A nanobody against a Clostridium DUF4351 protein

The target is a DUF4351 domain-containing protein from Clostridium, and the sequence used here may be just one domain of it. The site is a mostly helical surface toward its C-terminus, where hydrophobic side chains lie among charged ones.

Target sequence: MTDLGKSLIQEGIEKGKAEGIEEGKAELLIKQLMKKFKKVPNEYKEKIKTLPKETIELIAIDIFELNSVEELERYF

The binder is a 115-residue nanobody that starts as: EVQLVESGGGLVQTGDSLRLSCAASGSTSGVKVTAWFRQAPGKQRELVARVRDTGSTKYADFAKVRFTISRDTAKQTVYLQMSSLRPEDTAVYYCAVPLRLGLYWGQGTQVTVSS

Numbering runs sequentially along each chain and follows no antibody scheme. Nothing here is measured in a lab: the structures are predictions, and every effect is judged from the computed interface.

In the starting model, the binder's V33, A35, L47, R50 and P98 gather around target L58. In CDR2, R50 and R52 form salt bridges with the target's D62 and E65, and R52 also reaches E71. CDR3 meets target R74 and Y75 through P98, and E54 and T55 through L103, while several framework residues lie against target K53 and E54. Each variant is made from the best design so far, the template, and is compared with it.

1. S56→T in CDR2 has a negative predicted effect. The serine hydrogen-bonds to target E65, whereas the threonine hardly reaches it, and the salt bridge from binder R50 to E65 also disappears. Threonine keeps the hydroxyl, but its extra methyl may make that group harder to aim at the carboxylate. The starting design remains the template.

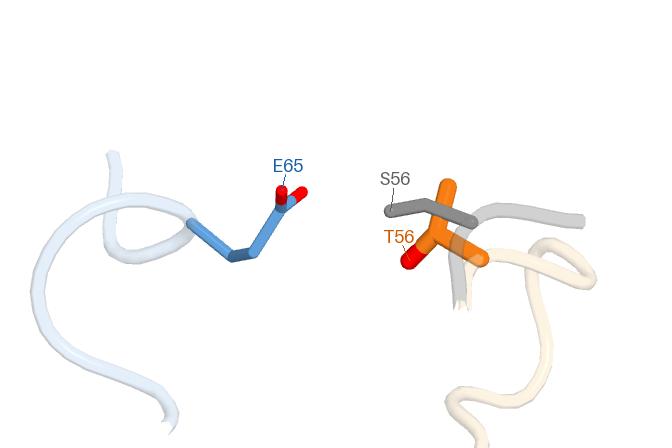
S56→T beside target E65, with the old side chain in gray, the new one in orange and the target's residues in blue. Each close-up shows one of several predicted models, with close polar atoms joined by dashes; the text goes by what most predictions agree on, which may be fewer bonds.

2. K58→A and Y59→R, made together in CDR2, bring a predicted gain. Binder position 58 rests against target I61 as either lysine or alanine, so a short side chain is enough for that contact. Position 59 only grazes I61 before and after, and binder R50 loses its salt bridge to E65. These contacts do not explain the gain, and neither replacement can be credited alone. Both are carried forward in the new template.

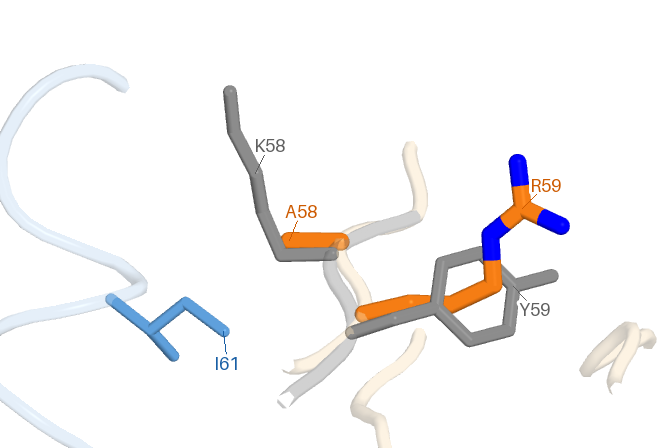
K58→A and Y59→R, shown with target I61.

3. R50→K in CDR2 leaves the prediction about level. Like the arginine, the lysine packs against target L58 and D62 and forms a salt bridge with D62. Nearby, binder R52 loses its hydrogen bond to the backbone of E65. In this setting either long, positive side chain seems to serve, and the template keeps R50.

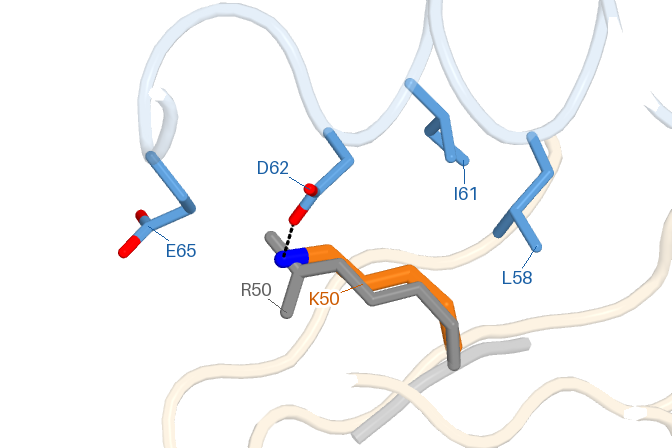
R50→K among target L58, I61, D62 and E65.

4. With T28→I in CDR1, the predicted effect is negative. Neither residue makes a lasting contact with the target, yet the interface adjusts elsewhere. Binder V33 moves from target L58 to Y75, and R50 regains E65. At target K53, binder Q44 trades packing for a hydrogen bond and R45 loses its backbone hydrogen bond. The cause is unclear, though an indirect effect on the shape of CDR1 is possible. T28 stays.

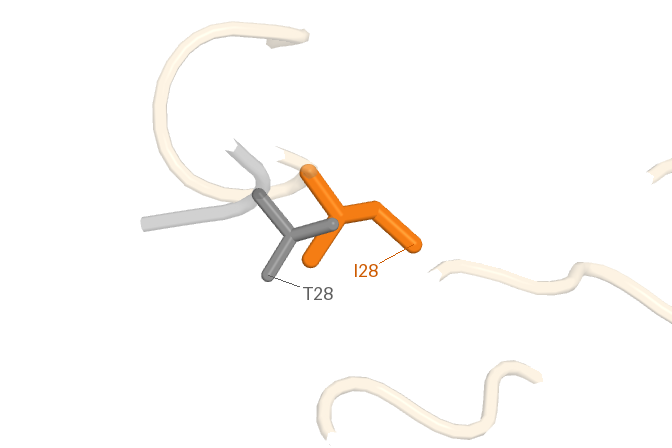
T28→I, with no target residue near enough to be drawn.

5. A35→Y in CDR1 produces a large predicted loss. The alanine's methyl sits against target L58, but with tyrosine the model cannot place the binder reliably, so there are no new contacts to read. The likely reason is that this snug spot has no room for an aromatic ring. The replacement is dropped.

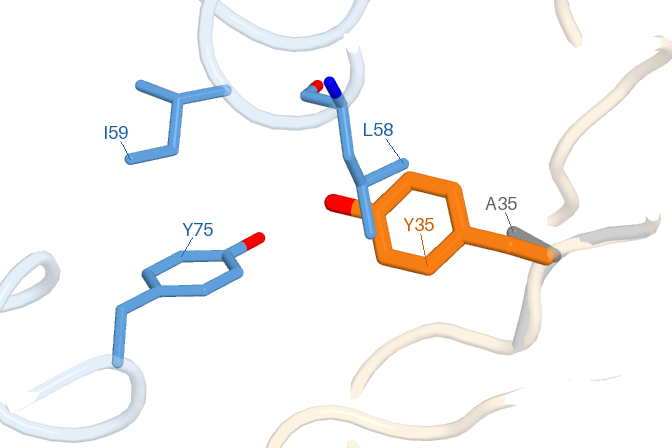
A35→Y with target L58, I59 and Y75, the variant laid onto the template's pose.

6. For R52→H in CDR2, the predicted effect is neutral. The arginine forms salt bridges with target D62 and E71 and a hydrogen bond to the E65 backbone, but it also lies close to the like charge of R74. Histidine instead hydrogen-bonds to D62 and Y75 and packs against R74. Binder V33 moves from L58 to R74 and Y75, R50 picks up E65, and Q44 and R45 let go of K53. Relief from repulsion and the new contacts may roughly offset what is given up. The template is unchanged.

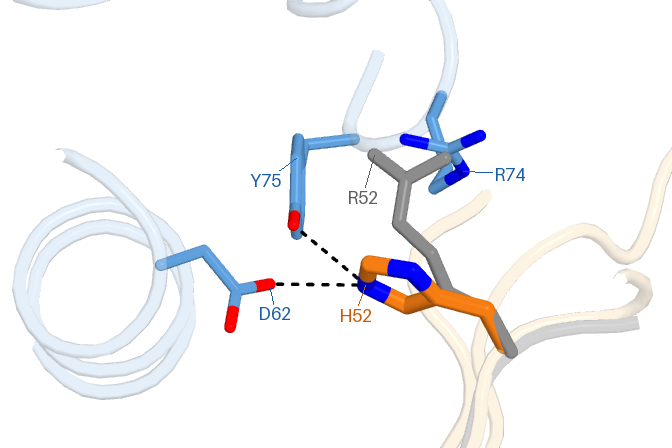
R52→H with target D62, R74 and Y75, the old binder laid onto the new pose.

7. A large predicted loss follows L103→V in CDR3. The leucine spans target E54, T55, L58 and Y75, while valine, one carbon shorter, only brushes T55. Binder F37 gains a contact with L58 and the CDR2 arginines rearrange their salt bridges, evidently without making up the difference. Hydrophobic character alone seems insufficient here without leucine's reach, and L103 is retained.

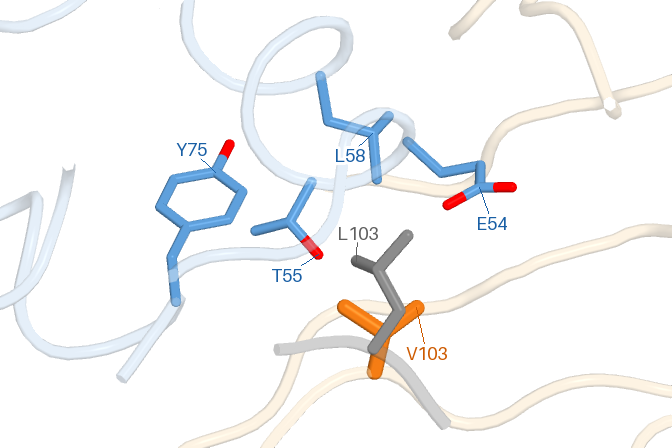
L103→V facing target E54, T55, L58 and Y75.

8. R52→Y makes no clear difference to the prediction. The arginine's salt bridges to target D62 and E71 give way to a ring that packs against R74 and hydrogen-bonds to Y75. As with histidine, binder V33 moves onto R74 and Y75, and Q44 and R45 release K53. Binder R100 also gains a backbone hydrogen bond with target F76. The arginine's salt bridges thus look replaceable, but this exchange offers no advantage and is not adopted.

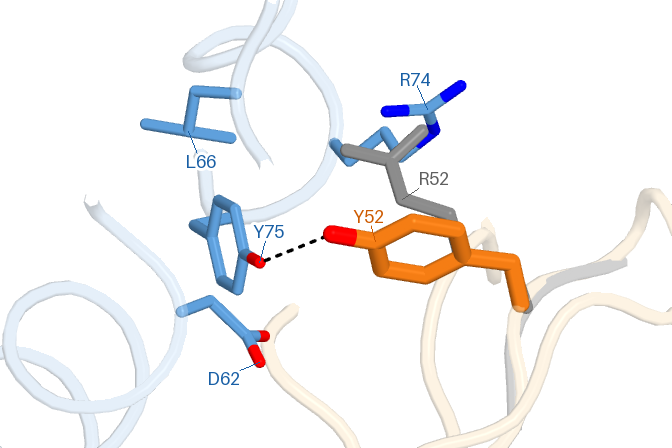
R52→Y with target D62, L66, R74 and Y75, the old binder laid onto the new pose.

9. The predicted effect of L103→H is strongly negative. Histidine packs against target T55 and hydrogen-bonds to it, but gives up the leucine's contacts with E54, L58 and Y75. The neighboring binder G102 loses its backbone hydrogen bond with Y75, and R45 comes away from E54. Together with valine, this suggests that the position depends on broad nonpolar packing, for which a polar bond is a poor substitute. Leucine stays.

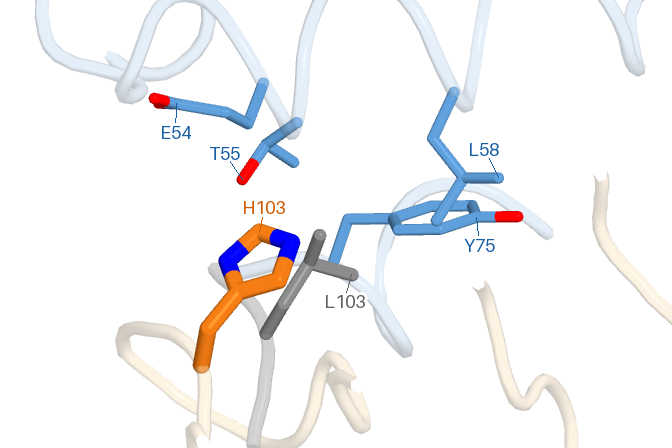
L103→H facing target E54, T55, L58 and Y75.

10. A35→E comes out as a large predicted loss. The binder adopts a different pose, in which position 35 has left target L58. The glutamate forms a salt bridge with R74 and a hydrogen bond with Y75, but sits near the like-charged D62. Those bonds belong to a different arrangement, so they are not additions to the original interface. Glutamate and tyrosine are probably both too big for the alanine's place, with charge a further burden beside a leucine. A35 is kept.

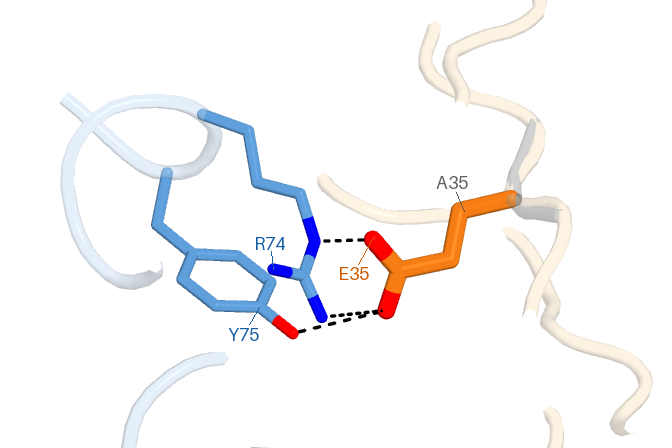
A35→E with target R74 and Y75, the old binder laid onto the new pose.

11. P98→E in CDR3 has a strongly negative predicted effect. The proline lies against target R74 and Y75, and with glutamate no dependable pose emerges. An acid near R74 might look attractive, but proline supplies both a compact nonpolar surface and a restraint on the loop's backbone, and losing either could be the cause. The template keeps P98.

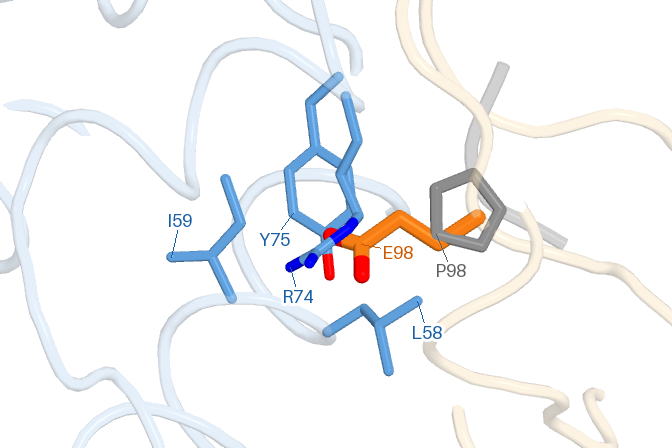
P98→E with target L58, I59, R74 and Y75, the variant laid onto the template's pose.

12. For R52→L, the predicted effect is positive. The pose shifts, and leucine packs against target R74, giving up the arginine's bonds to D62, E65 and E71 along with its repulsion from R74. Binder V33 moves from L58 to R74 and Y75, R50 regains its salt bridge to E65, and Q44 and R45 leave K53. Histidine and tyrosine also remove the charge and cause similar movements without a gain, so those changes cannot be the whole explanation. Leucine's aliphatic shape may simply fit the stalk of R74 better than a polar ring does. This variant becomes the template.

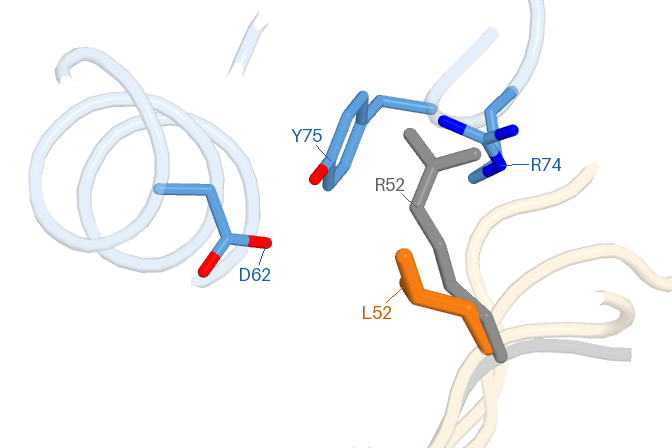
R52→L with target D62, R74 and Y75, the old binder laid onto the new pose.

13. R59→K in CDR2 is neutral in the prediction. Neither side chain holds a contact with the target in this pose, and the positive charge is conserved, so there is little reason to expect a change. R59 stays in the template.

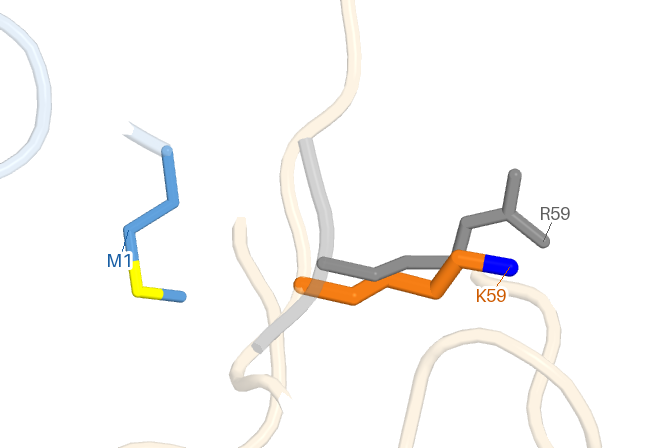
R59→K, shown with target M1.

14. L99→M in CDR3 brings neither a predicted gain nor a loss. Both residues make only glancing contact with target F76. They are nonpolar and similar in size, which appears to be enough at this edge of the interface. The leucine is kept.

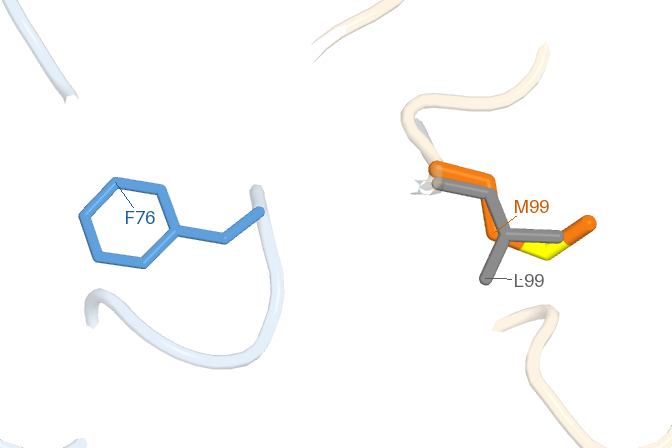
L99→M beside target F76.

15. L99→H results in a predicted loss. Histidine skims target F76 just as leucine does, and elsewhere binder F37 and A58 even gain packing against target L58 and I61, respectively. The contacts therefore do not account for the result. Since methionine is tolerated, the loop may prefer a flexible nonpolar side chain to a polar ring. The template stands.

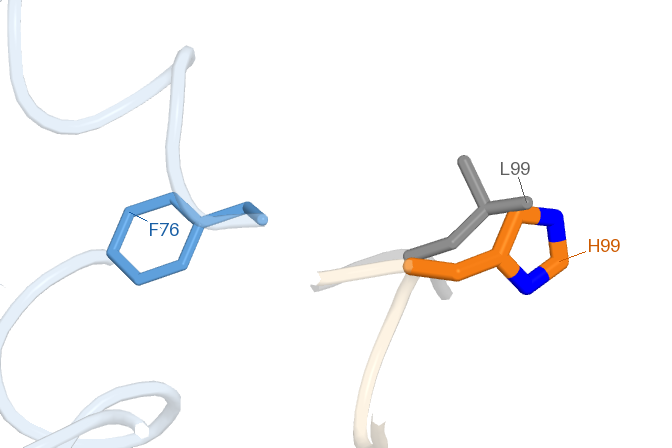
L99→H beside target F76.

16. R50→K, now on the template carrying L52, gives a predicted gain. The arginine packs against target L58 and forms salt bridges with D62 and E65. Lysine gives up E65 but keeps the other two, adds packing against I61, and hydrogen-bonds to both Y75 and the backbone of L58. Binder F37 also gains contact with target L58, and binder A58 with D62. The same replacement is neutral in variant 3, so the shifted pose with L52 probably lets the compact ammonium group reach partners it could not before. K50 is carried forward.

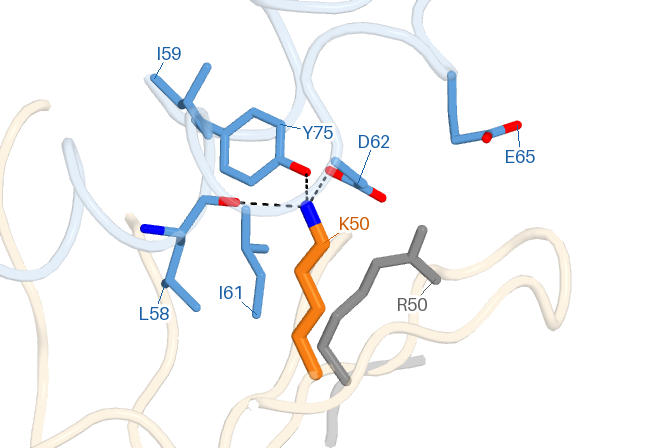
R50→K among target L58, I59, I61, D62, E65 and Y75.

Variant 16 is the best design overall, combining R50→K, R52→L, K58→A and Y59→R. It shows a large predicted gain over the start, and its interface is modelled with confidence.

Final sequence: EVQLVESGGGLVQTGDSLRLSCAASGSTSGVKVTAWFRQAPGKQRELVAKVLDTGSTARADFAKVRFTISRDTAKQTVYLQMSSLRPEDTAVYYCAVPLRLGLYWGQGTQVTVSS

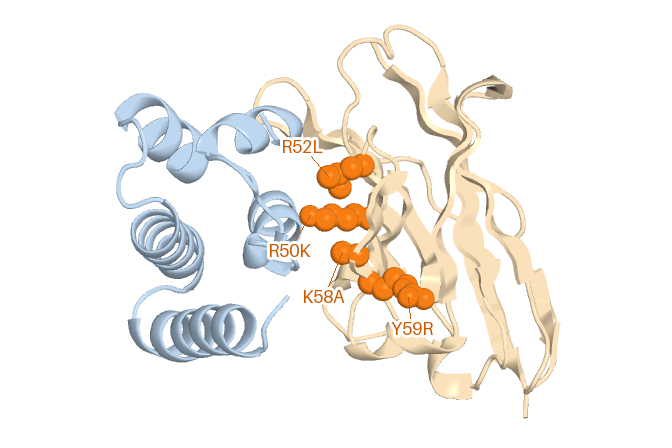
The whole final complex, with the target in pale blue, the binder in pale orange and the side chains that differ from the start as orange spheres.

Against this target, the predictions favor close nonpolar packing around its L58, I61 and Y75. In the binder, that means a small alanine at 35, a proline at 98 and a leucine at 103, which in the final pose lies against target P52 and E54. Binder F37, L47 and W105 cover the stretch from target E54 to I61, while R100 and L101 hold F76, although none of these five is varied here.

In CDR2, the predictions favor a pairing: an aliphatic leucine at 52 against target R74, and a lysine at 50 that engages D62, Y75 and the L58 backbone. Binder K32 and V33 also pack against R74, and D53 supplies its salt bridge. Alanine suffices at binder 58 alongside a basic residue at 59, and position 99 accepts leucine or methionine.

The replacements to avoid, on these predictions, are bulk or negative charge at 35, glutamate at 98, a shorter or polar side chain at 103, histidine at 99, threonine at 56 and isoleucine at 28. Although the site carries many charges, the modelled interface rewards a close fit more consistently than additional salt bridges.